# Notebook: an antibody Fv against small ribosomal subunit protein bS6

Target, small ribosomal subunit protein bS6: MAKYEILYIIRPNIEEEAKNALVARFDSILTDNGATVVESKDWEKRRLAYEIQDFREGLYHVVNVEANDATALNEFDRLSKINGDILRHMIVKLDA

Starting antibody, heavy then light variable domain, each numbered sequentially along its own chain: VH: QVQLKQSDAELVKPGASVKISCKASGYTFTNKIIHWVKQKPEQGLDWIGYIDLDNGNTKYNEKFKDKVTLTADKSSSTASMHLNSLTSEDSAVYFCKRFTVLQHYWGQGTTLTVSS VL: DILMTQSHKFMSTSVGDRVSITCKASQDIGELVAWYQQKPGRSPKVLIYSAFLRETGVPDRFTGSGSGTDFTLTISNVQSEDLTDYFCQQFRDAPLTFGVGTKLELK

Folding the sequences together gives this model.
């Protein structure tokens, strides 16, 4: 079982209910596709190294994931790219 | 605040062995993988390998596989690097480090001097 | 092994200038690169991780960009304390590898 860490950055002006729904949805994408979400938590609002979509900061959300293959990570990646509330995301395999 | 505190500098003779330690402390971290890096003066950095403090799993750079053994003590959150059969080529500063999307912290370094 | 190449070992600049330090990976690493600053006798300090994310407490004048194989650390409004060593590091695949560094010097 491989260990992954996911960071995604949410637009800072999202309403709290919408943010909670987004986080819950993306956690479910992982679990529905065979991964275990070990931890999913808000990190903090941080300044970006450069402006993304006219924002200079974002809400950082971090997910620690365990999976037997890349299926859940690939689906997360695909859906993150088309979500208008996610400014950026990245997936790191920790035990590569 | 995440901190990595390394053991003190070592002066040792050729042929000896040494243990360098790295104690992790600070806020909650789910990823407990500790990386080790070698830096010689005026030279680049070489990745040595990692150990996972949770399960003891290791991975080694092939160039260090016969030189280095990594161990972990879960109860003290301490990783240790054992270097054997020391030569002058092992004289360097050794760092422990965390490599994640958000946790890029280096220990203060441990200077190892191998001298006759 | 993934080779990280910094084409300039030395770069000259003046306080107040803008400078860009480059790093090239020998294969596609996505955005899995970090940029470090290291002053003599000290531990490396992360400035930018994951190509573009600034570490807490790092001044806004440091920016990172790039994806795939070509990466850039840009320092705007260079300060005297910025005249030190900078290197990149990939963390996509073991063995993890570093650039040899670029020393930023006063012109």
């Amino acid at each position: 079982m491989a260990k992954y860490e996911i960071l995604y950055i949410i637009r800072p002006n999202i309403e709290e209910e919408a943010k909670n729904a987004l986080v819950a949805r993306f956690d479910s994408i992982l679990t529905d596709n065979g991964a275990t979400v070990v931890e999913s938590k808000d990190w903090e609002k941080r300044r970006l190294a450069y402006e993304i979509q006219d924002f200079r900061e974002g809400l950082y959300h971090v997910v620690n994931v365990e999976a037997n293959d890349a299926t859940a990570l690939n689906e997360f990646d695909r859906l993150s790219k088309i979500n208008g509330d996610i400014l950026r995301h990245m997936i790191v395999k920790l035990d590569a | 605040q995440v901190q990595l505190k390394q053991s003190d500098a070592e002066l040792v003779k050729p042929g000896a062995s040494v243990k360098i330690s790295c104690k992790a402390s600070g806020y909650t971290f789910t990823n407990k993988i500790i990386h080790w890096v070698k830096q010689k003066p005026e030279q680049g950095l070489d990745w040595i390998g990692y150990i996972d403090l949770d399960n003891g799993n290791t991975k080694y750079n092939e160039k260090f596989k016969d030189k280095v053994t990594l161990t972990a003590d879960k109860s003290s959150s301490t990783a240790s690097m054992h270097l054997n059969s020391l030569t002058s080529e092992d004289s360097a500063v050794y760092f422990c480090k965390r490599f994640t999307v958000l946790q890029h912290y280096w220990g203060q370094g441990t200077t190892l001097t191998v001298s006759s | 092994d993934i080779l990280m190449t910094q084409s300039h070992k030395f770069m000259s600049t003046s306080v107040g200038d803008r400078v860009s330090i480059t790093c090239k990976a020998s294969q596609d690493i996505g955005e899995l690169v970090a940029w470090y600053q290291q002053k003599p006798g000290r531990s490396p300090k992360v400035l930018i991780y994951s190509a573009f994310l600034r570490e807490t407490g790092v001044p806004d004048r440091f920016t990172g960009s790039g994806s795939g194989t070509d990466f850039t650390l840009t320092i705007s409004n260079v300060q005297s304390e910025d005249l030190t060593d900078y290197f990149c590091q990939q963390f996509r695949d073991a063995p993890l590898t570093f650039g040899v560094g670029t020393k930023l010097e006063l012109k």

Every structure and every outcome below is computed, not measured: a structure prediction model judges the interface of each variant, and its verdict stands in for binding.

## 1. Heavy D52S with light T56K

The first candidate carries two edits to the starting design, which serves as the first working design. Heavy D52, in CDR-H2, forms a salt bridge with target K3. Light T56, in CDR-L2, hydrogen-bonds to target R46. The edits make the first residue a small neutral serine and the second a positively charged lysine.

Once the D52S and T56K variant is considered, binding to the target is expected to decrease greatly relative to the working design, which stays as it is. The model finds no dependable placement for either new side chain, so their contacts can't be read. A likely reason is charge: S52 cannot pair with K3, and K56 brings a positive charge towards the positive R46. The two effects are not separated here.

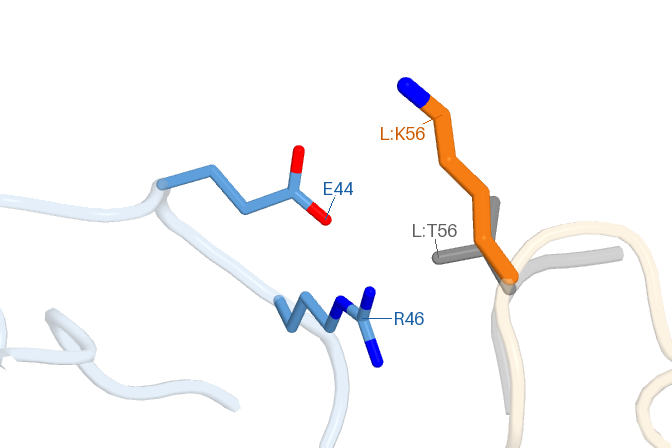
Close-up of light T56K near target E44 and R46, with the old side chain in gray, the new one in orange and the target's residues in blue. Throughout, dashed lines are the polar contacts of just the one model drawn; some don't hold up in repeat predictions, and the text doesn't count them.

## 2. Heavy D54E

This candidate has a single edit, also in CDR-H2. Heavy D54 sits at the edge of the interface and only grazes target K3. Glutamate keeps the negative charge and adds length.

Computed for D54E: essentially unaltered binding to the target. The edit is not carried forward. E54 makes no lasting contact with the target. Elsewhere, light F91 now rests against target M90, while light Y49 and light E55 both lose their contacts with target R46. The level result probably reflects how little D54 contributes to begin with, and the charge is the same either way.

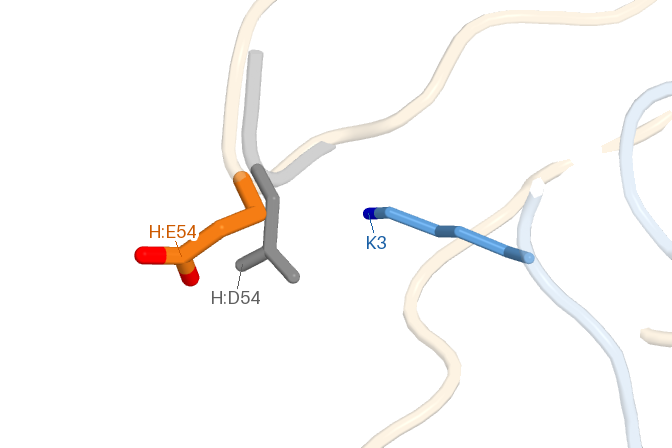
Close-up of heavy D54E, with target K3 drawn.

## 3. Heavy D54E with heavy F99K

D54E returns, now joined by an edit in CDR-H3. Heavy D54 still has only its faint contact with target K3. Heavy F99 has no stable contact with the target at all in the working design. F99K replaces a large aromatic side chain with a charged one.

In the D54E and F99K variant, recognition of the target is predicted to be far poorer than in the working design, which is kept. Neither new side chain is placed reliably. Since D54E alone is predicted to be neutral, suspicion falls on F99K, though an effect of the pair together can't be excluded. The starting contacts of F99 don't explain so large a loss. One inference is that this part of CDR-H3 needs a hydrophobic residue, which a charged lysine is not.

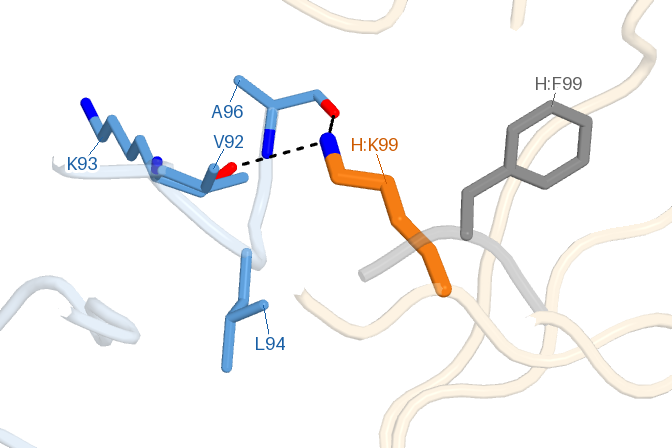
Close-up of heavy F99K, with target V92, K93, L94 and A96 drawn.

## 4. Heavy T30P with heavy I33F

Both edits fall in CDR-H1. Heavy T30 lies against target V38 and N64 and hydrogen-bonds to target E39. Heavy I33 lies against target L94 and D95. Proline cannot offer threonine's hydroxyl, and phenylalanine is larger than isoleucine and aromatic.

Once the T30P and I33F variant is considered, binding to the target is expected to increase relative to the working design. Both edits are carried forward. P30 loses the hydrogen bond but makes contact with V38, E39 and N64. F33 keeps L94 and D95 and also reaches target K3, while light F91 gains contact with target M90. The larger surface of F33 is a plausible reason, but the edits arrive together and neither can claim the gain.

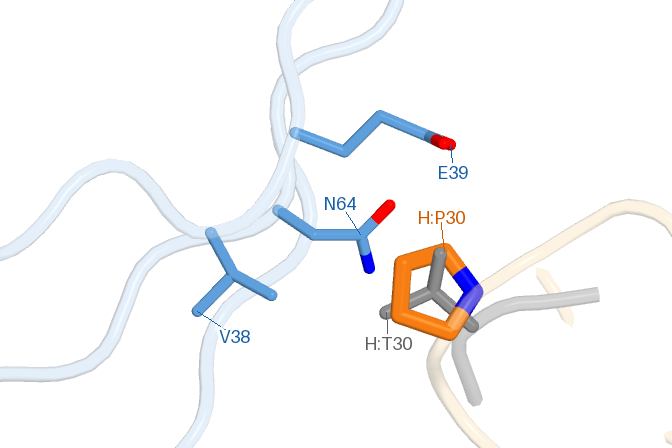
Close-up of heavy T30P, with target V38, E39 and N64 drawn.

## 5. Heavy Y50R

The next edit returns to CDR-H2. In the working design, the side chain of heavy Y50 hydrogen-bonds to the backbone of target D95 and lies against that residue. Arginine looks tempting on paper, since it would set a positive charge beside an acidic residue.

Computed for Y50R: much weaker binding to the target. The working design stands. R50 has only glancing contact with D95 and A96. The likely reason is that the aromatic ring matters here, and a positive charge does not replace it.

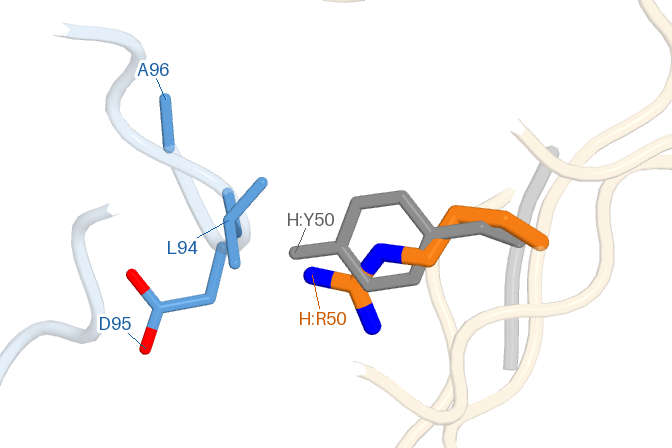
Close-up of heavy Y50R, with target L94, D95 and A96 drawn.

## 6. Heavy F29L with heavy Y50R

Y50R is tried again, with an edit in CDR-H1. Heavy F29 sits against target W43 and V62, a hydrophobic patch, and leucine is a smaller hydrophobic residue. Heavy Y50 has the same hydrogen bond and contact at D95 as before.

In the F29L and Y50R variant, recognition of the target is predicted to be far poorer than in the working design, which is retained. L29 still covers W43 and V62. R50 this time keeps both the hydrogen bond to the D95 backbone and the contact with D95. Heavy T28 even gains contact with W43 and a hydrogen bond from its backbone to target K41, while light F91 loses M90. The contacts alone don't account for the size of the drop, but it matches what Y50R does by itself, again consistent with a need for the aromatic ring.

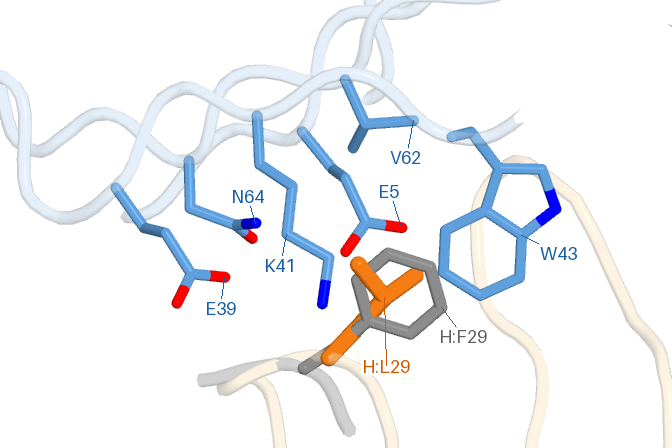
Close-up of heavy F29L, with target E5, E39, K41, W43, V62 and N64 drawn.

## 7. Heavy F29L with heavy F99I

F29L is now paired with an edit in CDR-H3. Heavy F29 covers target W43 and V62. Heavy F99, in the current working design, touches target V92. Isoleucine is smaller than phenylalanine and not aromatic, but it is still hydrophobic.

Once the F29L and F99I variant is considered, binding to the target is expected to increase relative to the working design. Both edits are carried forward. L29 holds W43 and V62, whereas I99 has no stable contact with the target. Heavy T28 again gains W43 and the backbone hydrogen bond to K41, as it did in the previous candidate with L29. Both edits keep a hydrophobic side chain while reducing its bulk, which may suit these positions, but their shares can't be divided.

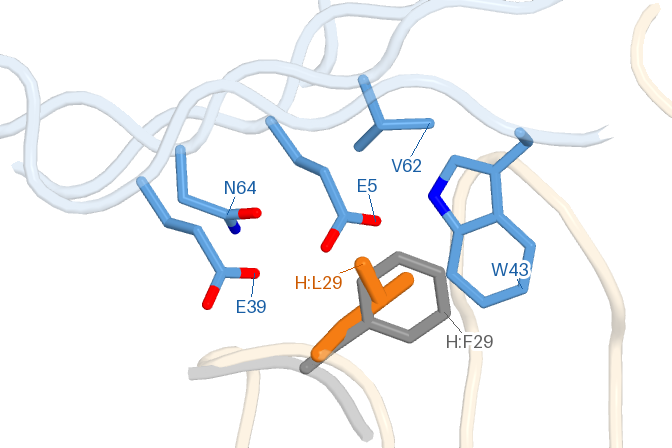
Close-up of heavy F29L in this pairing, with target E5, E39, W43, V62 and N64 drawn.

## 8. Light R92L

This edit moves to CDR-L3. Light R92 lies at the margin, with only slight contact to target A96. Leucine removes the positive charge and leaves a hydrophobic side chain.

Computed for R92L: binding to the target is about unaltered. The edit is not carried forward. L92 has the same slight contact with A96. Most likely neither side chain is engaged enough for its chemistry to matter.

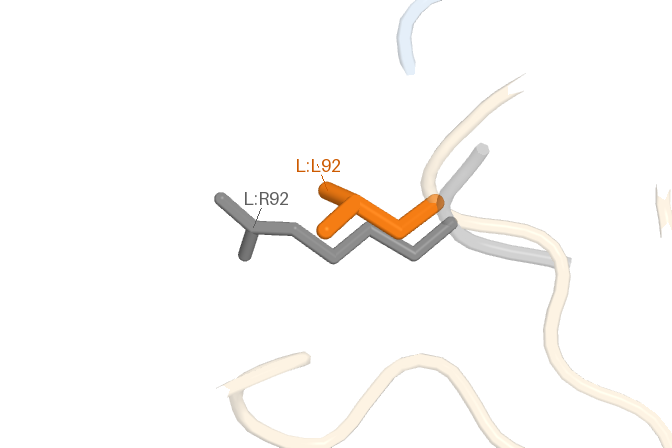
Close-up of light R92L, where no target residue is close enough to be drawn.

## 9. Heavy Y50R on the updated design

Y50R appears alone once more, now alongside L29, P30, F33 and I99. Heavy Y50 still hydrogen-bonds to the backbone of target D95 and rests against it.

In the Y50R variant, recognition of the target is predicted to be far poorer than in the working design, which is unchanged. R50 reproduces both the hydrogen bond and the contact at D95. The only other change is that light T56 loses its hydrogen bond to target R46. That seems too little to explain the drop, so the lost aromatic character of Y50 remains an inference, not something the contacts show.

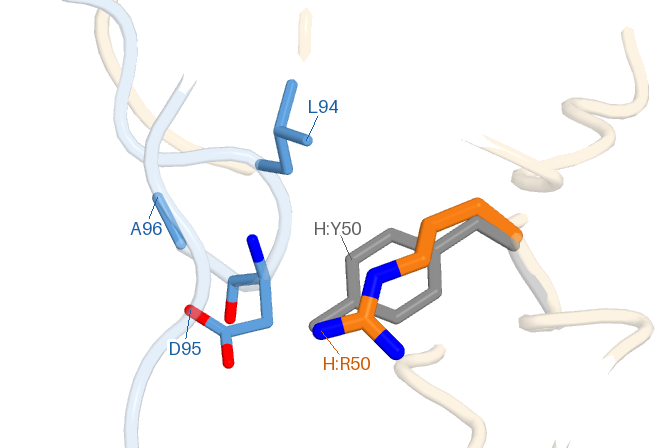
Close-up of heavy Y50R in the updated design, with target L94, D95 and A96 drawn.

## 10. Heavy Y50R with heavy Q103G

Heavy Y50 keeps its role at target D95. Heavy Q103, late in CDR-H3, has no stable contact with the target, and glycine removes its side chain altogether.

Once the Y50R and Q103G variant is considered, binding to the target is expected to decrease greatly relative to the working design, which is kept. R50 only brushes L94 and D95, G103 touches nothing on the target, and the backbone hydrogen bond from heavy T28 to K41 disappears. Y50R alone already gives a large predicted loss, so this candidate says little about Q103G.

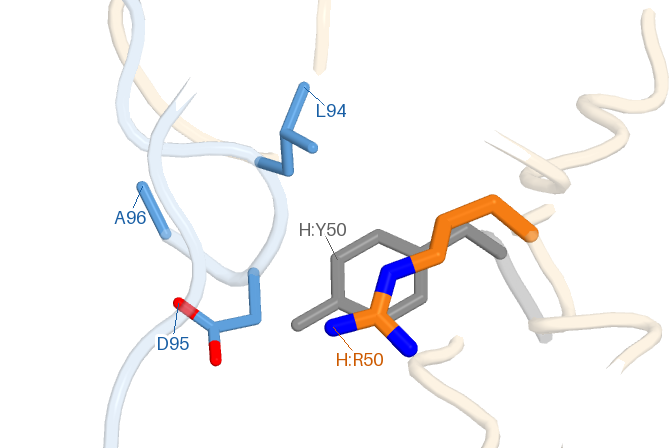
Close-up of heavy Y50R, from the pairing with Q103G, with target L94, D95 and A96 drawn.

## 11. Heavy I34M with heavy Y50R

Heavy I34, in CDR-H1, has no stable contact with the target. Methionine is also hydrophobic, but longer and unbranched. Heavy Y50 is at target D95 as before.

Computed for I34M with Y50R: much weaker binding to the target. Neither edit is kept. The model places neither M34 nor R50 with any assurance, so there are no new contacts to interpret. The loss fits the pattern of Y50R, and the effect of I34M stays hidden.

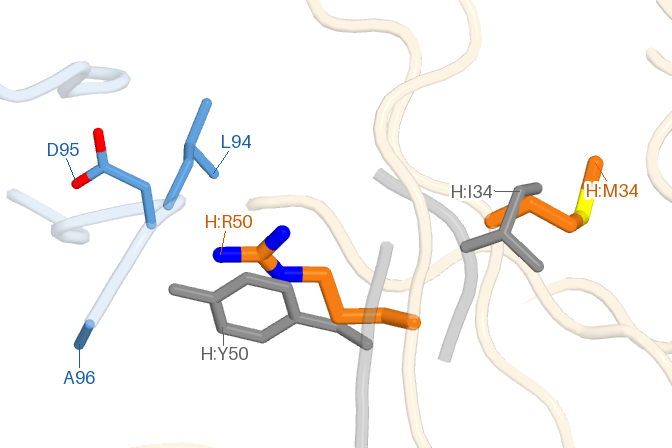
Close-up of heavy Y50R and heavy I34M, with target L94, D95 and A96 drawn.

## 12. Heavy P30T with light R54Q

One edit restores the original threonine in CDR-H1, and the other is in CDR-L2. Heavy P30 touches target V38, E39 and N64. Light R54 lies against target A49. Glutamine is polar like arginine but uncharged.

In the P30T and R54Q variant, recognition of the target is predicted to be poorer than in the working design, so P30 and R54 stay. T30 keeps only N64, while Q54 still covers A49. Heavy V101 also loses target V62. The reduced contact at position 30 is a reasonable suspect, but R54Q comes with it and may share the blame.

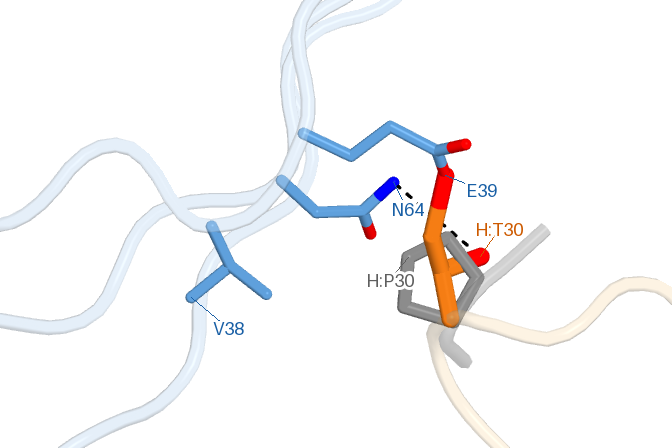
Close-up of heavy P30T, with target V38, E39 and N64 drawn.

## 13. Heavy Q103G

Q103G now stands alone. Heavy Q103 makes no stable contact with the target, so the edit removes a side chain that is not itself part of the interface.

Once the Q103G variant is considered, binding to the target is expected to increase relative to the working design. The edit is carried forward. G103 touches nothing either, but its neighbor L102 gains contact with target R46. Against that, heavy T28 loses its hydrogen bond to K41, V101 loses V92 and light T56 loses its bond to R46. The contacts don't clearly explain the gain. Perhaps removing the side chain's bulk lets CDR-H3 settle better.

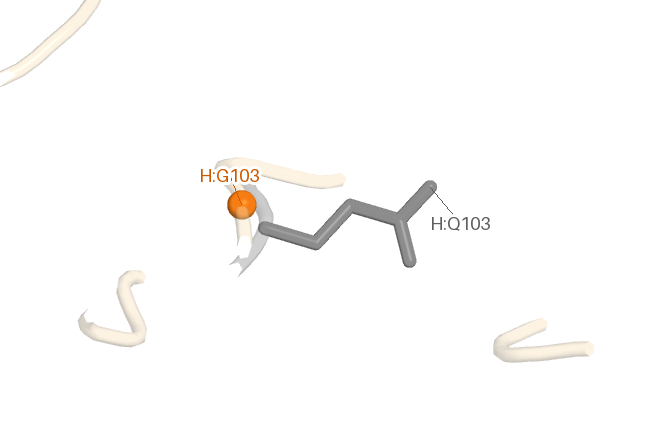
Close-up of heavy Q103G, where no target residue is close enough to be drawn.

## 14. Heavy F33W with heavy L102N

Heavy F33, in CDR-H1, touches target K3, L94 and D95. Heavy L102, in CDR-H3, covers target W43, R46 and V62, and its backbone hydrogen-bonds to R46. Tryptophan is a larger aromatic, and asparagine is polar where leucine is hydrophobic.

Computed for F33W with L102N: much weaker binding to the target. The working design is untouched. Neither new side chain has a trustworthy position. A polar N102 is a poor match for W43 and V62, which may be part of the reason, but the extra size of W33 could matter too.

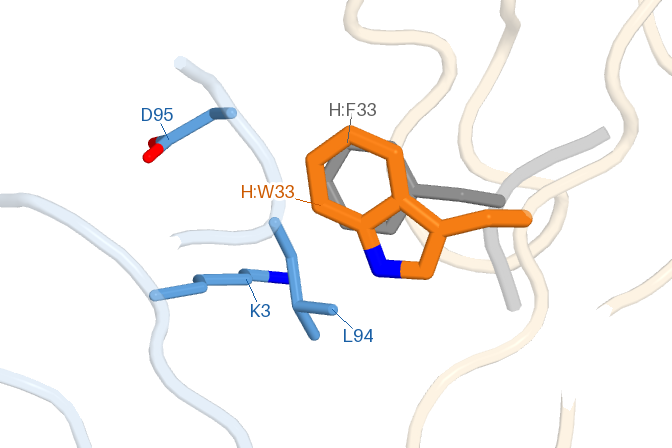
Close-up of heavy F33W, laid onto the earlier design's pose, with target K3, L94 and D95 drawn.

## 15. Heavy L29S with heavy V101L

Heavy L29 covers target W43 and V62. Heavy V101, in CDR-H3, touches target E5, I6, L7, V62 and M90, and its backbone hydrogen-bonds to E5. Serine is small and polar, while leucine is slightly larger than valine and equally hydrophobic.

In the L29S and V101L variant, recognition of the target is predicted to be poorer than in the working design, and neither edit is adopted. S29 leaves W43 and V62 and has only faint contact with E5, E39 and N64. L101 keeps the backbone hydrogen bond and exchanges V62 for V92. Around them, light L32 gains V92 and light F52 gains M90, but heavy N31 loses its contact with E5, heavy L102 loses R46 and light F91 loses M90. Serine's poor fit to a hydrophobic patch is the likelier cause, though V101L is not cleared.

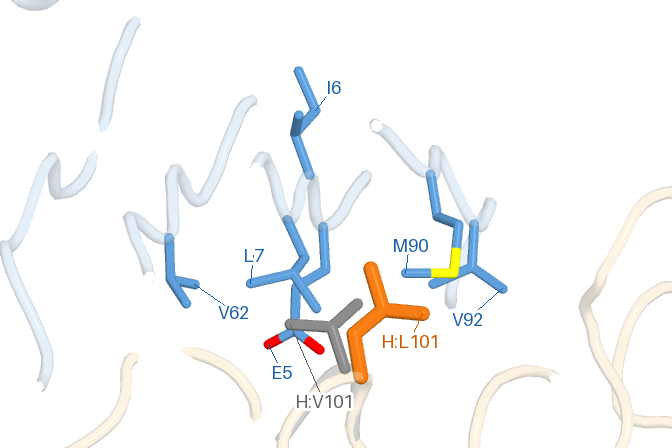
Close-up of heavy V101L, with target E5, I6, L7, V62, M90 and V92 drawn.

## The design that stands

The best design is the one reached with Q103G. It differs from the start by heavy F29L, T30P, I33F, F99I and Q103G, with the light chain unchanged. Its binding is predicted to be far better than that of the starting design.

Final design, heavy then light variable domain: VH: QVQLKQSDAELVKPGASVKISCKASGYTLPNKFIHWVKQKPEQGLDWIGYIDLDNGNTKYNEKFKDKVTLTADKSSSTASMHLNSLTSEDSAVYFCKRITVLGHYWGQGTTLTVSS VL: DILMTQSHKFMSTSVGDRVSITCKASQDIGELVAWYQQKPGRSPKVLIYSAFLRETGVPDRFTGSGSGTDFTLTISNVQSEDLTDYFCQQFRDAPLTFGVGTKLELK

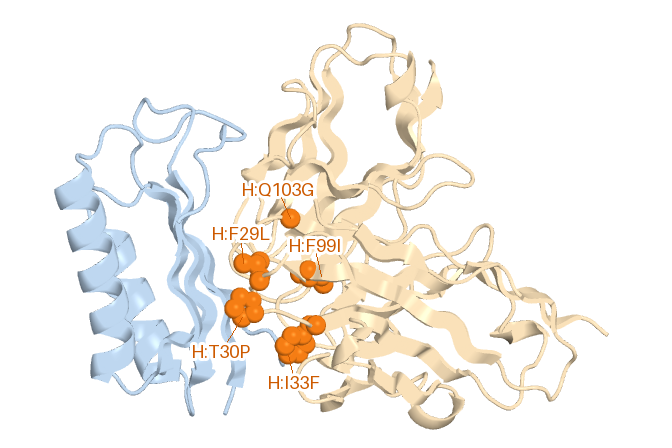
The whole final complex, with the target in pale blue, the binder in pale orange and the side chains that differ from the start as orange spheres.

## What this target wants from a binder

The predictions favor hydrophobic side chains against the target's W43 and V62. Heavy L29 and L102 fill that role, and heavy V101 extends it over I6, L7, V62 and M90. The candidates with serine at 29 or asparagine at 102 are both predicted to be worse, though each carries a second edit.

At target L94 and D95, they favor aromatic residues. Heavy Y50 is the clearest case: arginine there is predicted to cost a great deal, alone or in company, even when it keeps the contacts with D95. Heavy F33 looks suitable, but tryptophan there is untested by itself.

Target K3, R47 and R88 are positively charged and call for acids, supplied by heavy D52, light D60 and light E31. Removing the acid at heavy 52 while adding a lysine at light 56 is predicted to be very harmful, so extra positive charge near R46 is best avoided. Light R54 is an exception worth keeping: it sits near R47, yet hydrogen-bonds to the backbone of L48 and A49.

Proline at heavy 30 is favored with some doubt, since it was never tested alone. At heavy 99, a hydrophobic residue looks safer than lysine. Glycine at heavy 103 is the one gain tied to a single edit, a reminder that a residue without target contacts can still matter. Heavy D54 and light R92, at the margin, tolerate the single changes tried, so the predictions favor spending effort elsewhere.